The target is an acylphosphatase from Raineyella.

Target sequence: MTDTSLEELHAVVHGHVQGVGFRFWTERQAAQLGLVGWVANRSNGTVEILAQGTHEQVVELLRKLKSPMTPGAVEFLDREIRTPTQRYHSFDISY

Starting nanobody (VHH), numbered sequentially along the chain: QVQLVESGGGSVQAGGSLRLSCAASGSISSISMYGWFRQAPGKEREGVAALDVGDGDTYYANSVKGRFTVSLDNAKNTVYLQMNSLKPEDTALYYCAAYELDDGDTYRIELNVYWGQGTQVTVSA

Folding the sequences together gives this model.
């Protein structure tokens, strides 16, 4: 089994997504899926996410981000699935 | 243009069951997900269950997992919420929502959300 299956989701989430528990919810979903990386509030009102795992884990987080189960109200999100350039060891809320 | 009409709400004793329906009409071919939400007096609206139209995957709030089941009848364009083992804390106004995702070849995914008017569920101790 090789690490060549490791993928990285980079997403920027727009909408009413700060101050509504979105980062905590994201961390919980990522932990349940076995993903590593981070989620952070940004000064322009967005939430930025970087999540690393298998393709299946990464795609599942993206599906959850597009779902009605998110806190607040997602209006749109920008996303990219790519090959990681560095590795993380846990999923953390970054400030 | 998507219209959602909920039905099936009512009053039931704790431990009972109800089945909610949400009939979808209009431009529904672009709907990617349906969701059920609820709002109790004095609380924020919360997501209860969701269903992905494409692959049938389902999602549940922890408070209802194992008790509620969401399903879709594609022929009738109707989403159901089967609610079993109801508790007084399940008392709320229940809403259906439909999510239209613009997820073509672009980097950006846009979400348009359509809401029904809600159906009341009341669970007596």

Every structure and every effect on binding described here is a computed prediction, not a measurement.

## Candidate 1: Y99->H and T106->P

Both substitutions lie in the binder's CDR3, where Y99 rests against target P68 and T106 makes a hydrogen bond involving the backbone with target R79. Predicted binding is essentially unchanged, and the starting sequence remains the working design. H99 and P106 preserve these contacts; binder D105 gains a hydrogen bond to R79, while binder Y107 loses several contacts with target D78 and R79. Histidine may suffice because it also offers P68 a flat ring, although the two substitutions could offset each other.

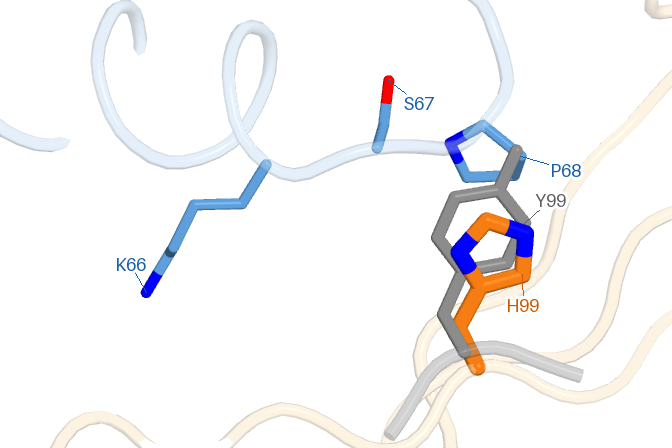
Y99->H beside target K66, S67 and P68, with the old side chain in gray, the new one in orange and the target's residues in blue. The close-ups each come from a single predicted structure, whose polar contacts are dashed; the text follows the consensus of the predictions, so the two can differ.

## Candidate 2: I109->L

I109, in CDR3, packs against target K66, L77 and R79 and pairs its backbone with that of L77. The candidate is predicted to bind more weakly and is set aside. It yields no reliable model of the complex, so its contacts are unknown. One possibility is that isoleucine, branched at the β-carbon, better supports the extended backbone needed alongside a target strand.

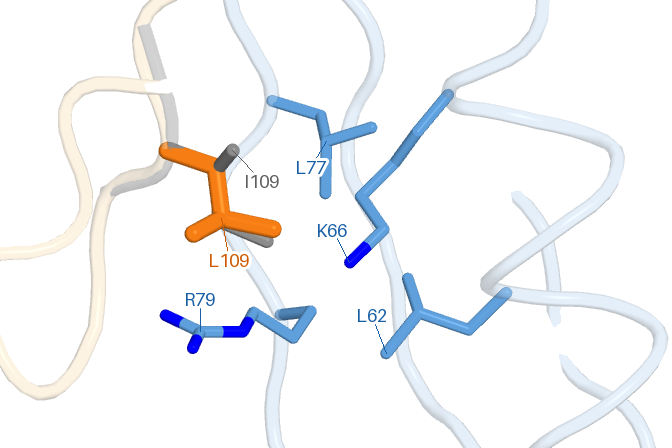
I109->L with target L62, K66, L77 and R79.

## Candidate 3: Y107->F

This substitution removes the hydroxyl from CDR3 residue Y107, which lies against target D78 and R79 and hydrogen-bonds to R79. The candidate scores about level with the working design, which is retained. The hydroxyl may be dispensable, but the modelled arrangement is too uncertain to show what F107 touches.

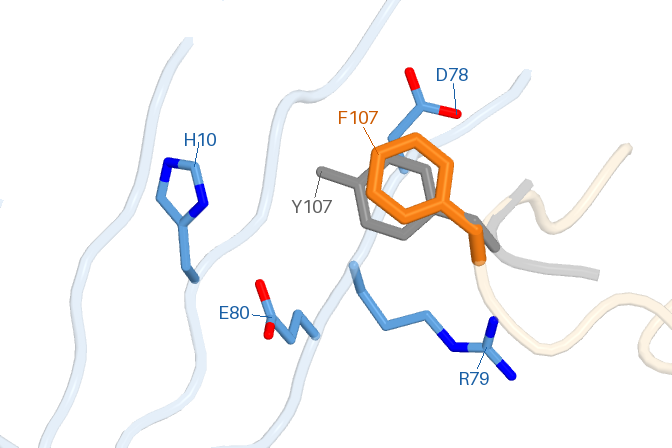
Y107->F with target H10, D78, R79 and E80.

## Candidate 4: S32->D and L101->V

S32, in CDR1, has no consistent contact with the target, whereas L101, in CDR3, packs against target K66. Predicted binding is stronger, and the working design takes on both substitutions. D32 also stays clear of the target, V101 only grazes K66, and binder D105 gains a hydrogen bond to target R79. These contacts do not readily explain the gain, and neither substitution can be credited separately.

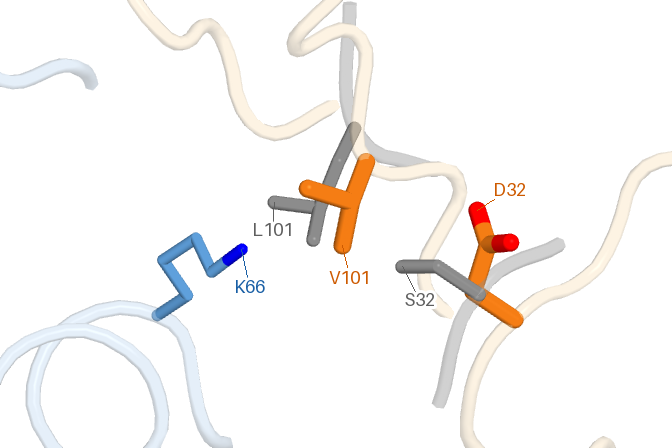
L101->V and S32->D, shown with target K66.

## Candidate 5: Y34->R and R108->Y

CDR1 residue Y34 only brushes target P68. R108, in CDR3, lies against target F76 and forms a salt bridge with target D78. The pair is expected to reduce affinity sharply and is not adopted. No dependable binding geometry emerges, so the fault could lie with the new charge at 34, the bulky ring at 108, or both.

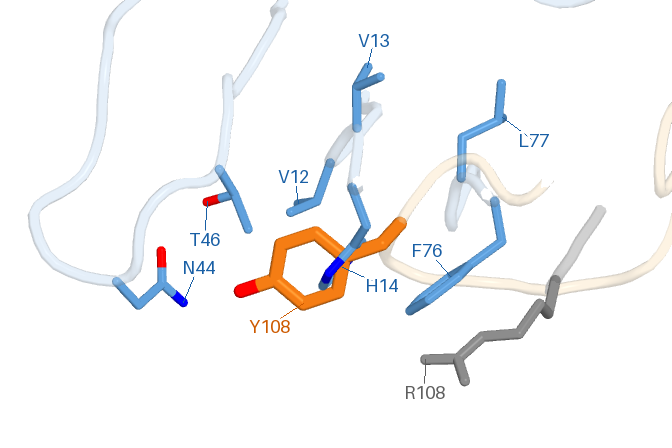
R108->Y, laid onto the earlier design's pose, with target residues including H14, F76 and L77.

## Candidate 6: R108->E

Here binder R108 alone is replaced, reversing the charge of the side chain that touches target F76 and pairs with D78. The candidate scores far below the working design and is discarded. Its placement on the target is unresolved, but a likely cause is repulsion between the glutamate and D78.

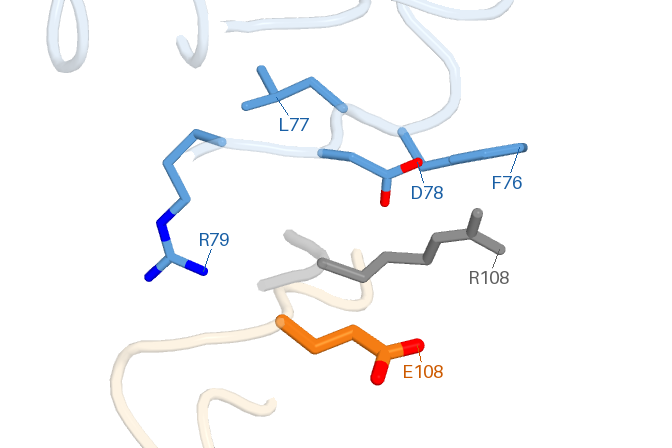
R108->E, laid onto the earlier design's pose, with target F76, L77, D78 and R79.

## Candidate 7: L111->I

In the working design, CDR3 residue L111 contacts target V74 and forms a backbone-to-backbone hydrogen bond with E75. With isoleucine, predicted binding is much stronger, and the substitution is carried forward. I111 keeps both interactions and also reaches target K66, while binder M33 gains contact with target R63. The two side chains are isomers, so shape is the probable explanation: the β-branch may both favor strand pairing and fit better between V74 and the aliphatic stem of K66.

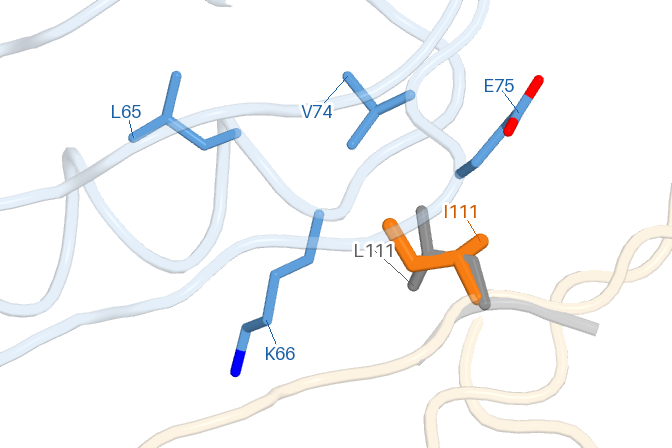
L111->I with target L65, K66, V74 and E75.

## Candidate 8: D105->M and I109->L

Within CDR3, D105 hydrogen-bonds to target R79, and I109 sits against target K66, L77 and R79. Together the substitutions are expected to reduce affinity, so neither is kept. M105 finds no lasting contact, and L109 holds on to L77 and R79 but loses K66. Since I109->L also weakens predicted binding alone, a poorer leucine fit probably contributes; the share of D105->M is unknown.

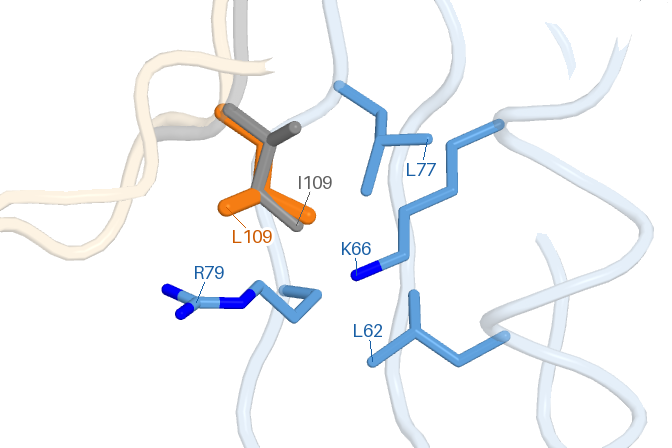
I109->L with target L62, K66, L77 and R79.

## Candidate 9: Y99->I

Binder Y99 now covers both S67 and P68 in a target loop. The isoleucine candidate is predicted to bind far more weakly, and tyrosine stays. I99 touches only P68, and three other binder contacts disappear: M33 with target R63, A50 with target M69, and the hydrogen bond from Y59 to target E60. Hydrophobicity alone seems insufficient here. Aromatic faces stack well on proline, and a branched side chain may seat the loop differently enough to disturb its neighbors.

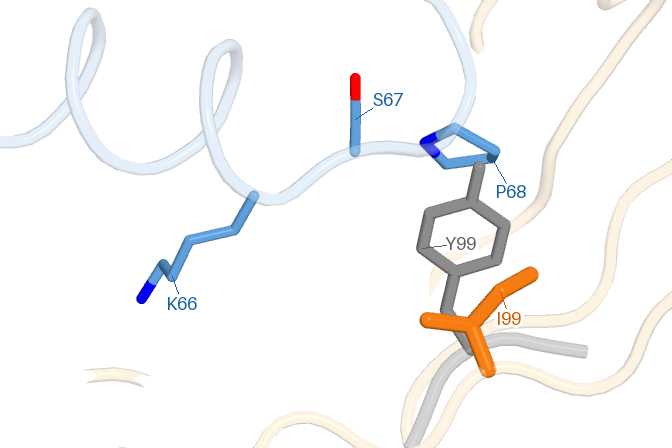
Y99->I with target K66, S67 and P68.

## Candidate 10: I111->Y

Binder I111 lies between target K66 and V74, with its backbone bonded to E75. Replacing it with tyrosine gives a candidate that scores well below the working design and is dropped. Y111 retains these interactions, adds packing against target E75 and F76, and hydrogen-bonds to the K66 backbone. Elsewhere, however, binder M33, Y59 and Y99 lose contacts with target R63, E60 and S67, respectively. The large ring probably gains its local contacts by displacing the rest of the interface.

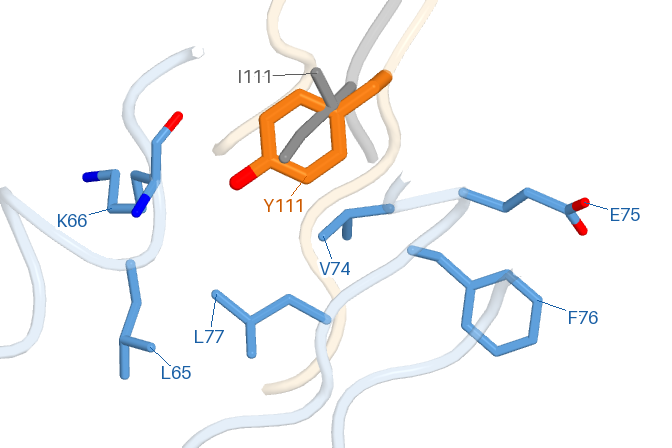
I111->Y with target K66, V74, E75 and F76.

## Candidate 11: M33->F and Y99->Q

M33, in CDR1, packs against target R63, S67 and P68, sharing the last two with binder Y99. Predicted binding is weaker, and the working design is unchanged. F33 touches S67 and P68 but not R63. Q99 keeps P68 and hydrogen-bonds to the backbone of target K66, but gives up S67, and binder Y59 loses its bond to target E60. Removing the ring at 99 may be the cost, though this pair alone cannot establish it.

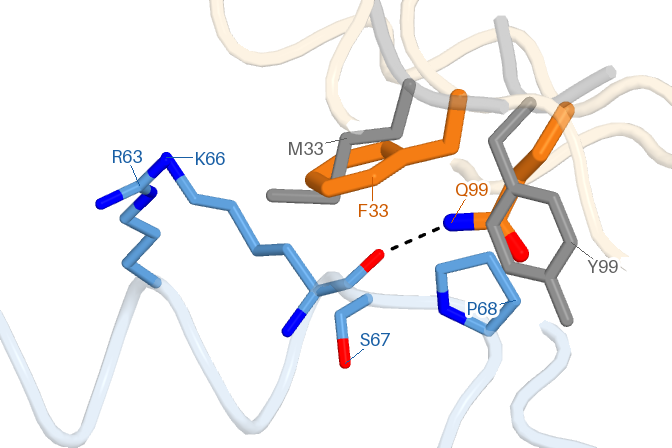
M33->F and Y99->Q with target R63, K66, S67 and P68.

## Candidate 12: M33->F

Binder M33, in contact with target R63, S67 and P68, is now replaced with Y99 left in place. This candidate is predicted to bind more tightly and becomes the working design. F33 maintains all three contacts and adds target K66. Its broad, rigid ring plausibly covers the junction of helix and loop better than flexible methionine does. The comparison also points to Y99->Q as the liability in the previous candidate.

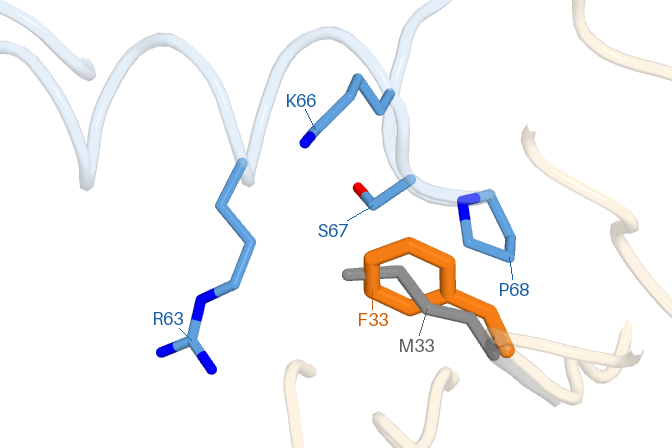
M33->F with target R63, K66, S67 and P68.

## Candidate 13: G35->I and I111->L

G35, in CDR1, lies at the edge of contact with target P68, while binder I111 packs against target K66 and V74. The combination is expected to reduce affinity greatly and is rejected. I35 now meets P68, but binder F37 and A50 lose it, and binder D55 loses its salt bridge to target R63. L111 no longer reaches K66. Undoing the earlier gain at 111 probably accounts for part of the decline, and crowding of P68 may add to it.

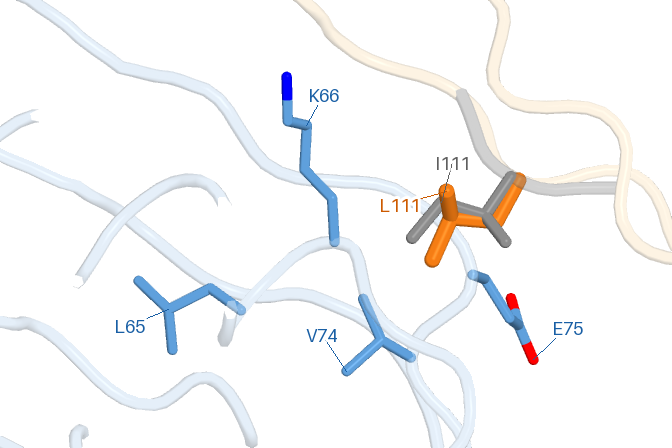
I111->L with target L65, K66, V74 and E75.

## Candidate 14: Y99->E

This substitution puts an acidic side chain where binder Y99 rests on target S67 and P68. The candidate scores below the working design, so tyrosine is retained. E99 still touches both residues, and binder Y107 gains packing against target D78 and R79, so lost contacts do not explain the result. A carboxylate is probably a poor partner for proline and costly to shield from water, consistent with a preference for a ring at 99.

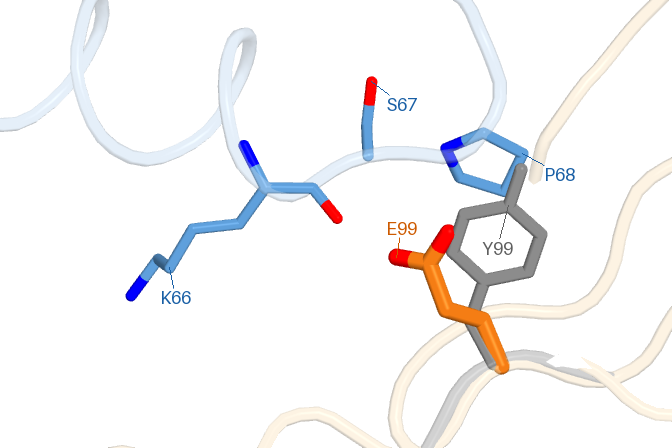
Y99->E with target K66, S67 and P68.

## Candidate 15: R108->V

Binder R108, which contacts target F76 and bridges to D78, is exchanged for a small, neutral residue. Predicted binding is about the same, and the working design keeps arginine. V108 packs against F76 without any salt bridge. That bridge thus appears dispensable, or is offset by valine's strand preference, suggesting that the glutamate in candidate 6 does harm mainly by introducing a negative charge.

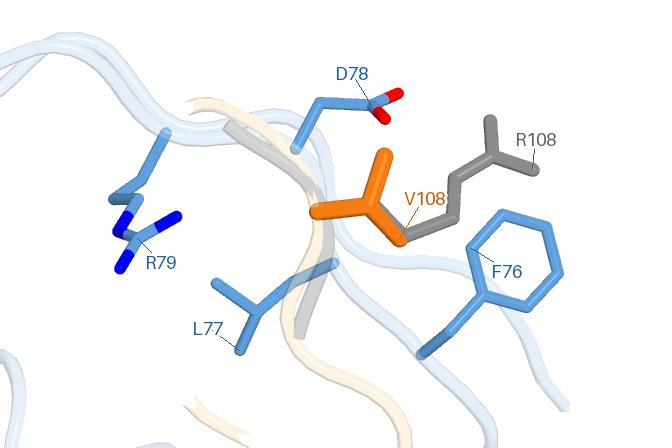
R108->V with target F76, L77, D78 and R79.

## Candidate 16: F33->Y

A hydroxyl is added to binder F33, whose ring spans target R63, K66, S67 and P68. The candidate is predicted to bind more weakly and is not taken forward. Y33 keeps S67 and P68 but loses R63 and K66, although binder Y107 gains packing against target D78 and R79. The site may lack room or a polar partner for the hydroxyl, pushing the ring away from the helix.

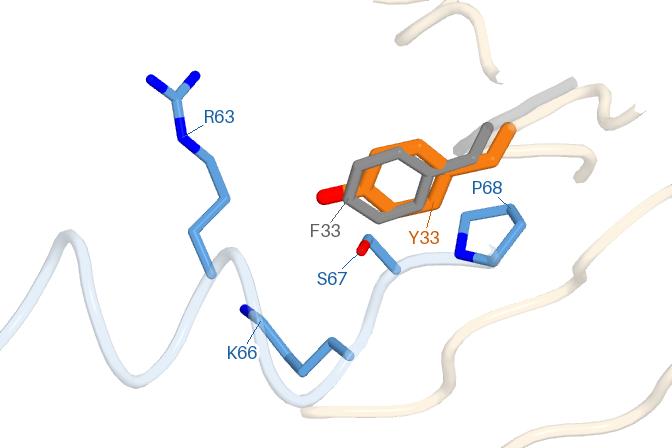
F33->Y with target R63, K66, S67 and P68.

## Candidate 17: F33->S

The same binder ring, lying across target R63, K66, S67 and P68, is replaced by a small polar side chain. Serine is expected to reduce affinity, and phenylalanine remains. S33 reaches only P68, and binder D57 stops packing against R63. Together with the methionine and tyrosine results, this suggests that position 33 needs a large, nonpolar surface extending to the helix.

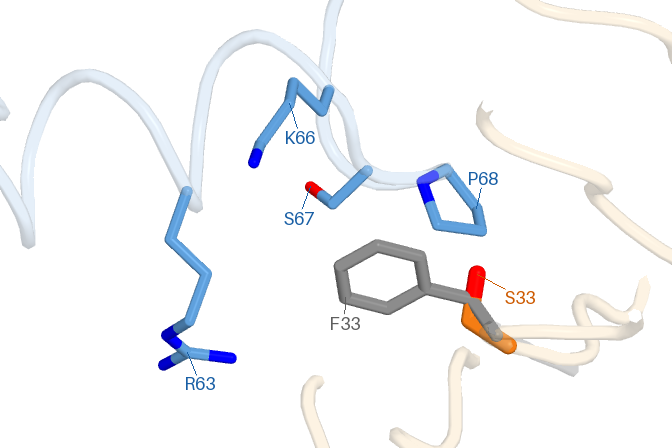
F33->S with target R63, K66, S67 and P68.

## Candidate 18: I111->K

Lysine replaces binder I111, which contacts target K66 and V74 and pairs with the E75 backbone. Predicted binding is much weaker, and the substitution is discarded. The binder shifts on the target, leaving K111 without a stable contact. Binder F37 leaves target P68, and binder D55 and D57 lose contacts with target R63. Binder D52 finds a salt bridge with target K64, but both D52 and D55 approach the like charge of target E60. A positive charge in a nonpolar site beside K66 probably destabilizes the original arrangement.

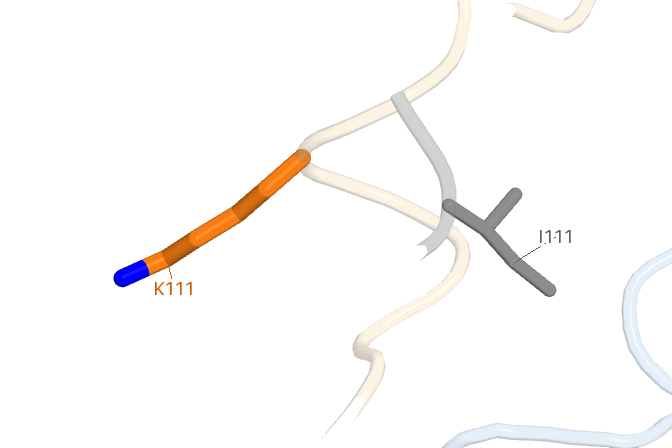
I111->K, with the old binder laid onto the new pose and no target residue close enough to be drawn.

## Candidate 19: G35->Y

Binder G35, which has no side chain and only skims target P68, is replaced by tyrosine. The candidate scores far below the working design and is not kept. Y35 packs against P68 and binder Y107 gains contact with target D78, but binder F37 loses P68, A50 loses target M69, and D55 loses its salt bridge to target R63. The similar losses with I35 suggest that glycine leaves space the target loop needs.

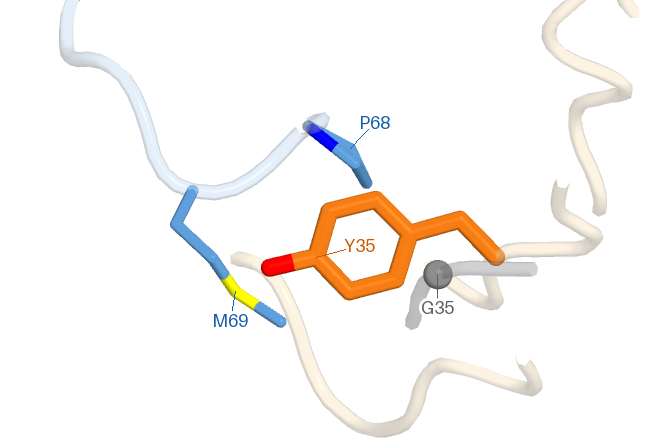
G35->Y with target P68 and M69.

## What the predictions favor

The best design is candidate 12, which carries S32->D, M33->F, L101->V and L111->I. It is predicted to bind far more tightly than the starting nanobody, and its interface is modelled with confidence.

Final sequence: QVQLVESGGGSVQAGGSLRLSCAASGSISSIDFYGWFRQAPGKEREGVAALDVGDGDTYYANSVKGRFTVSLDNAKNTVYLQMNSLKPEDTALYYCAAYEVDDGDTYRIEINVYWGQGTQVTVSA

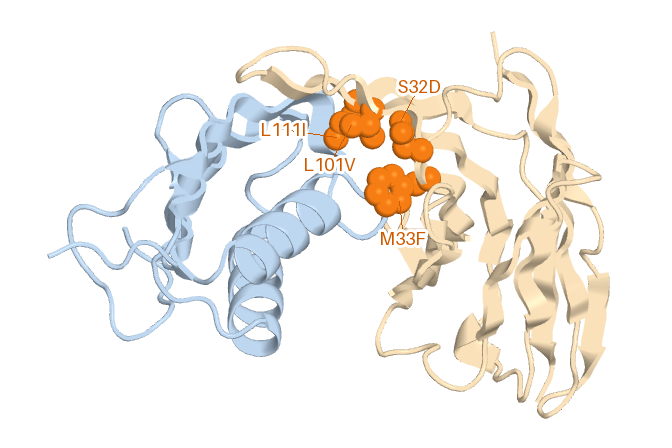
The final complex, with the target in pale blue, the binder in pale orange and the side chains that differ from the start as orange spheres.

Along the target strand from V74 to R79, the predictions favor backbone pairing by CDR3, with isoleucine at binder positions 109 and 111 also packing against target K66. Leucine fares worse at both, and a bulky or positively charged residue at 111 is strongly disfavored. Binder position 108 accepts arginine or valine against target F76, but an acidic residue near D78 should be avoided.

Around target P68, the predictions favor nonpolar packing with enough room for the proline. Binder position 33 does best with phenylalanine, which also reaches target R63 and K66, and worse with tyrosine or serine. Position 99 prefers tyrosine, or possibly histidine, to isoleucine, glutamine or glutamate. Glycine at 35 appears to let P68 settle against binder F37 and A50, so bulk there is best avoided.

In the final model, binder D52, D55 and D57 form salt bridges with target R63, binder D103 pairs with target K66, and binder Y59 hydrogen-bonds to target E60 and R63, though none of these binder positions is tested by substitution. Overall, the predictions favor side chains that let the target's strand, helix and loop be engaged together, and disfavor those that add local contacts at the expense of the others.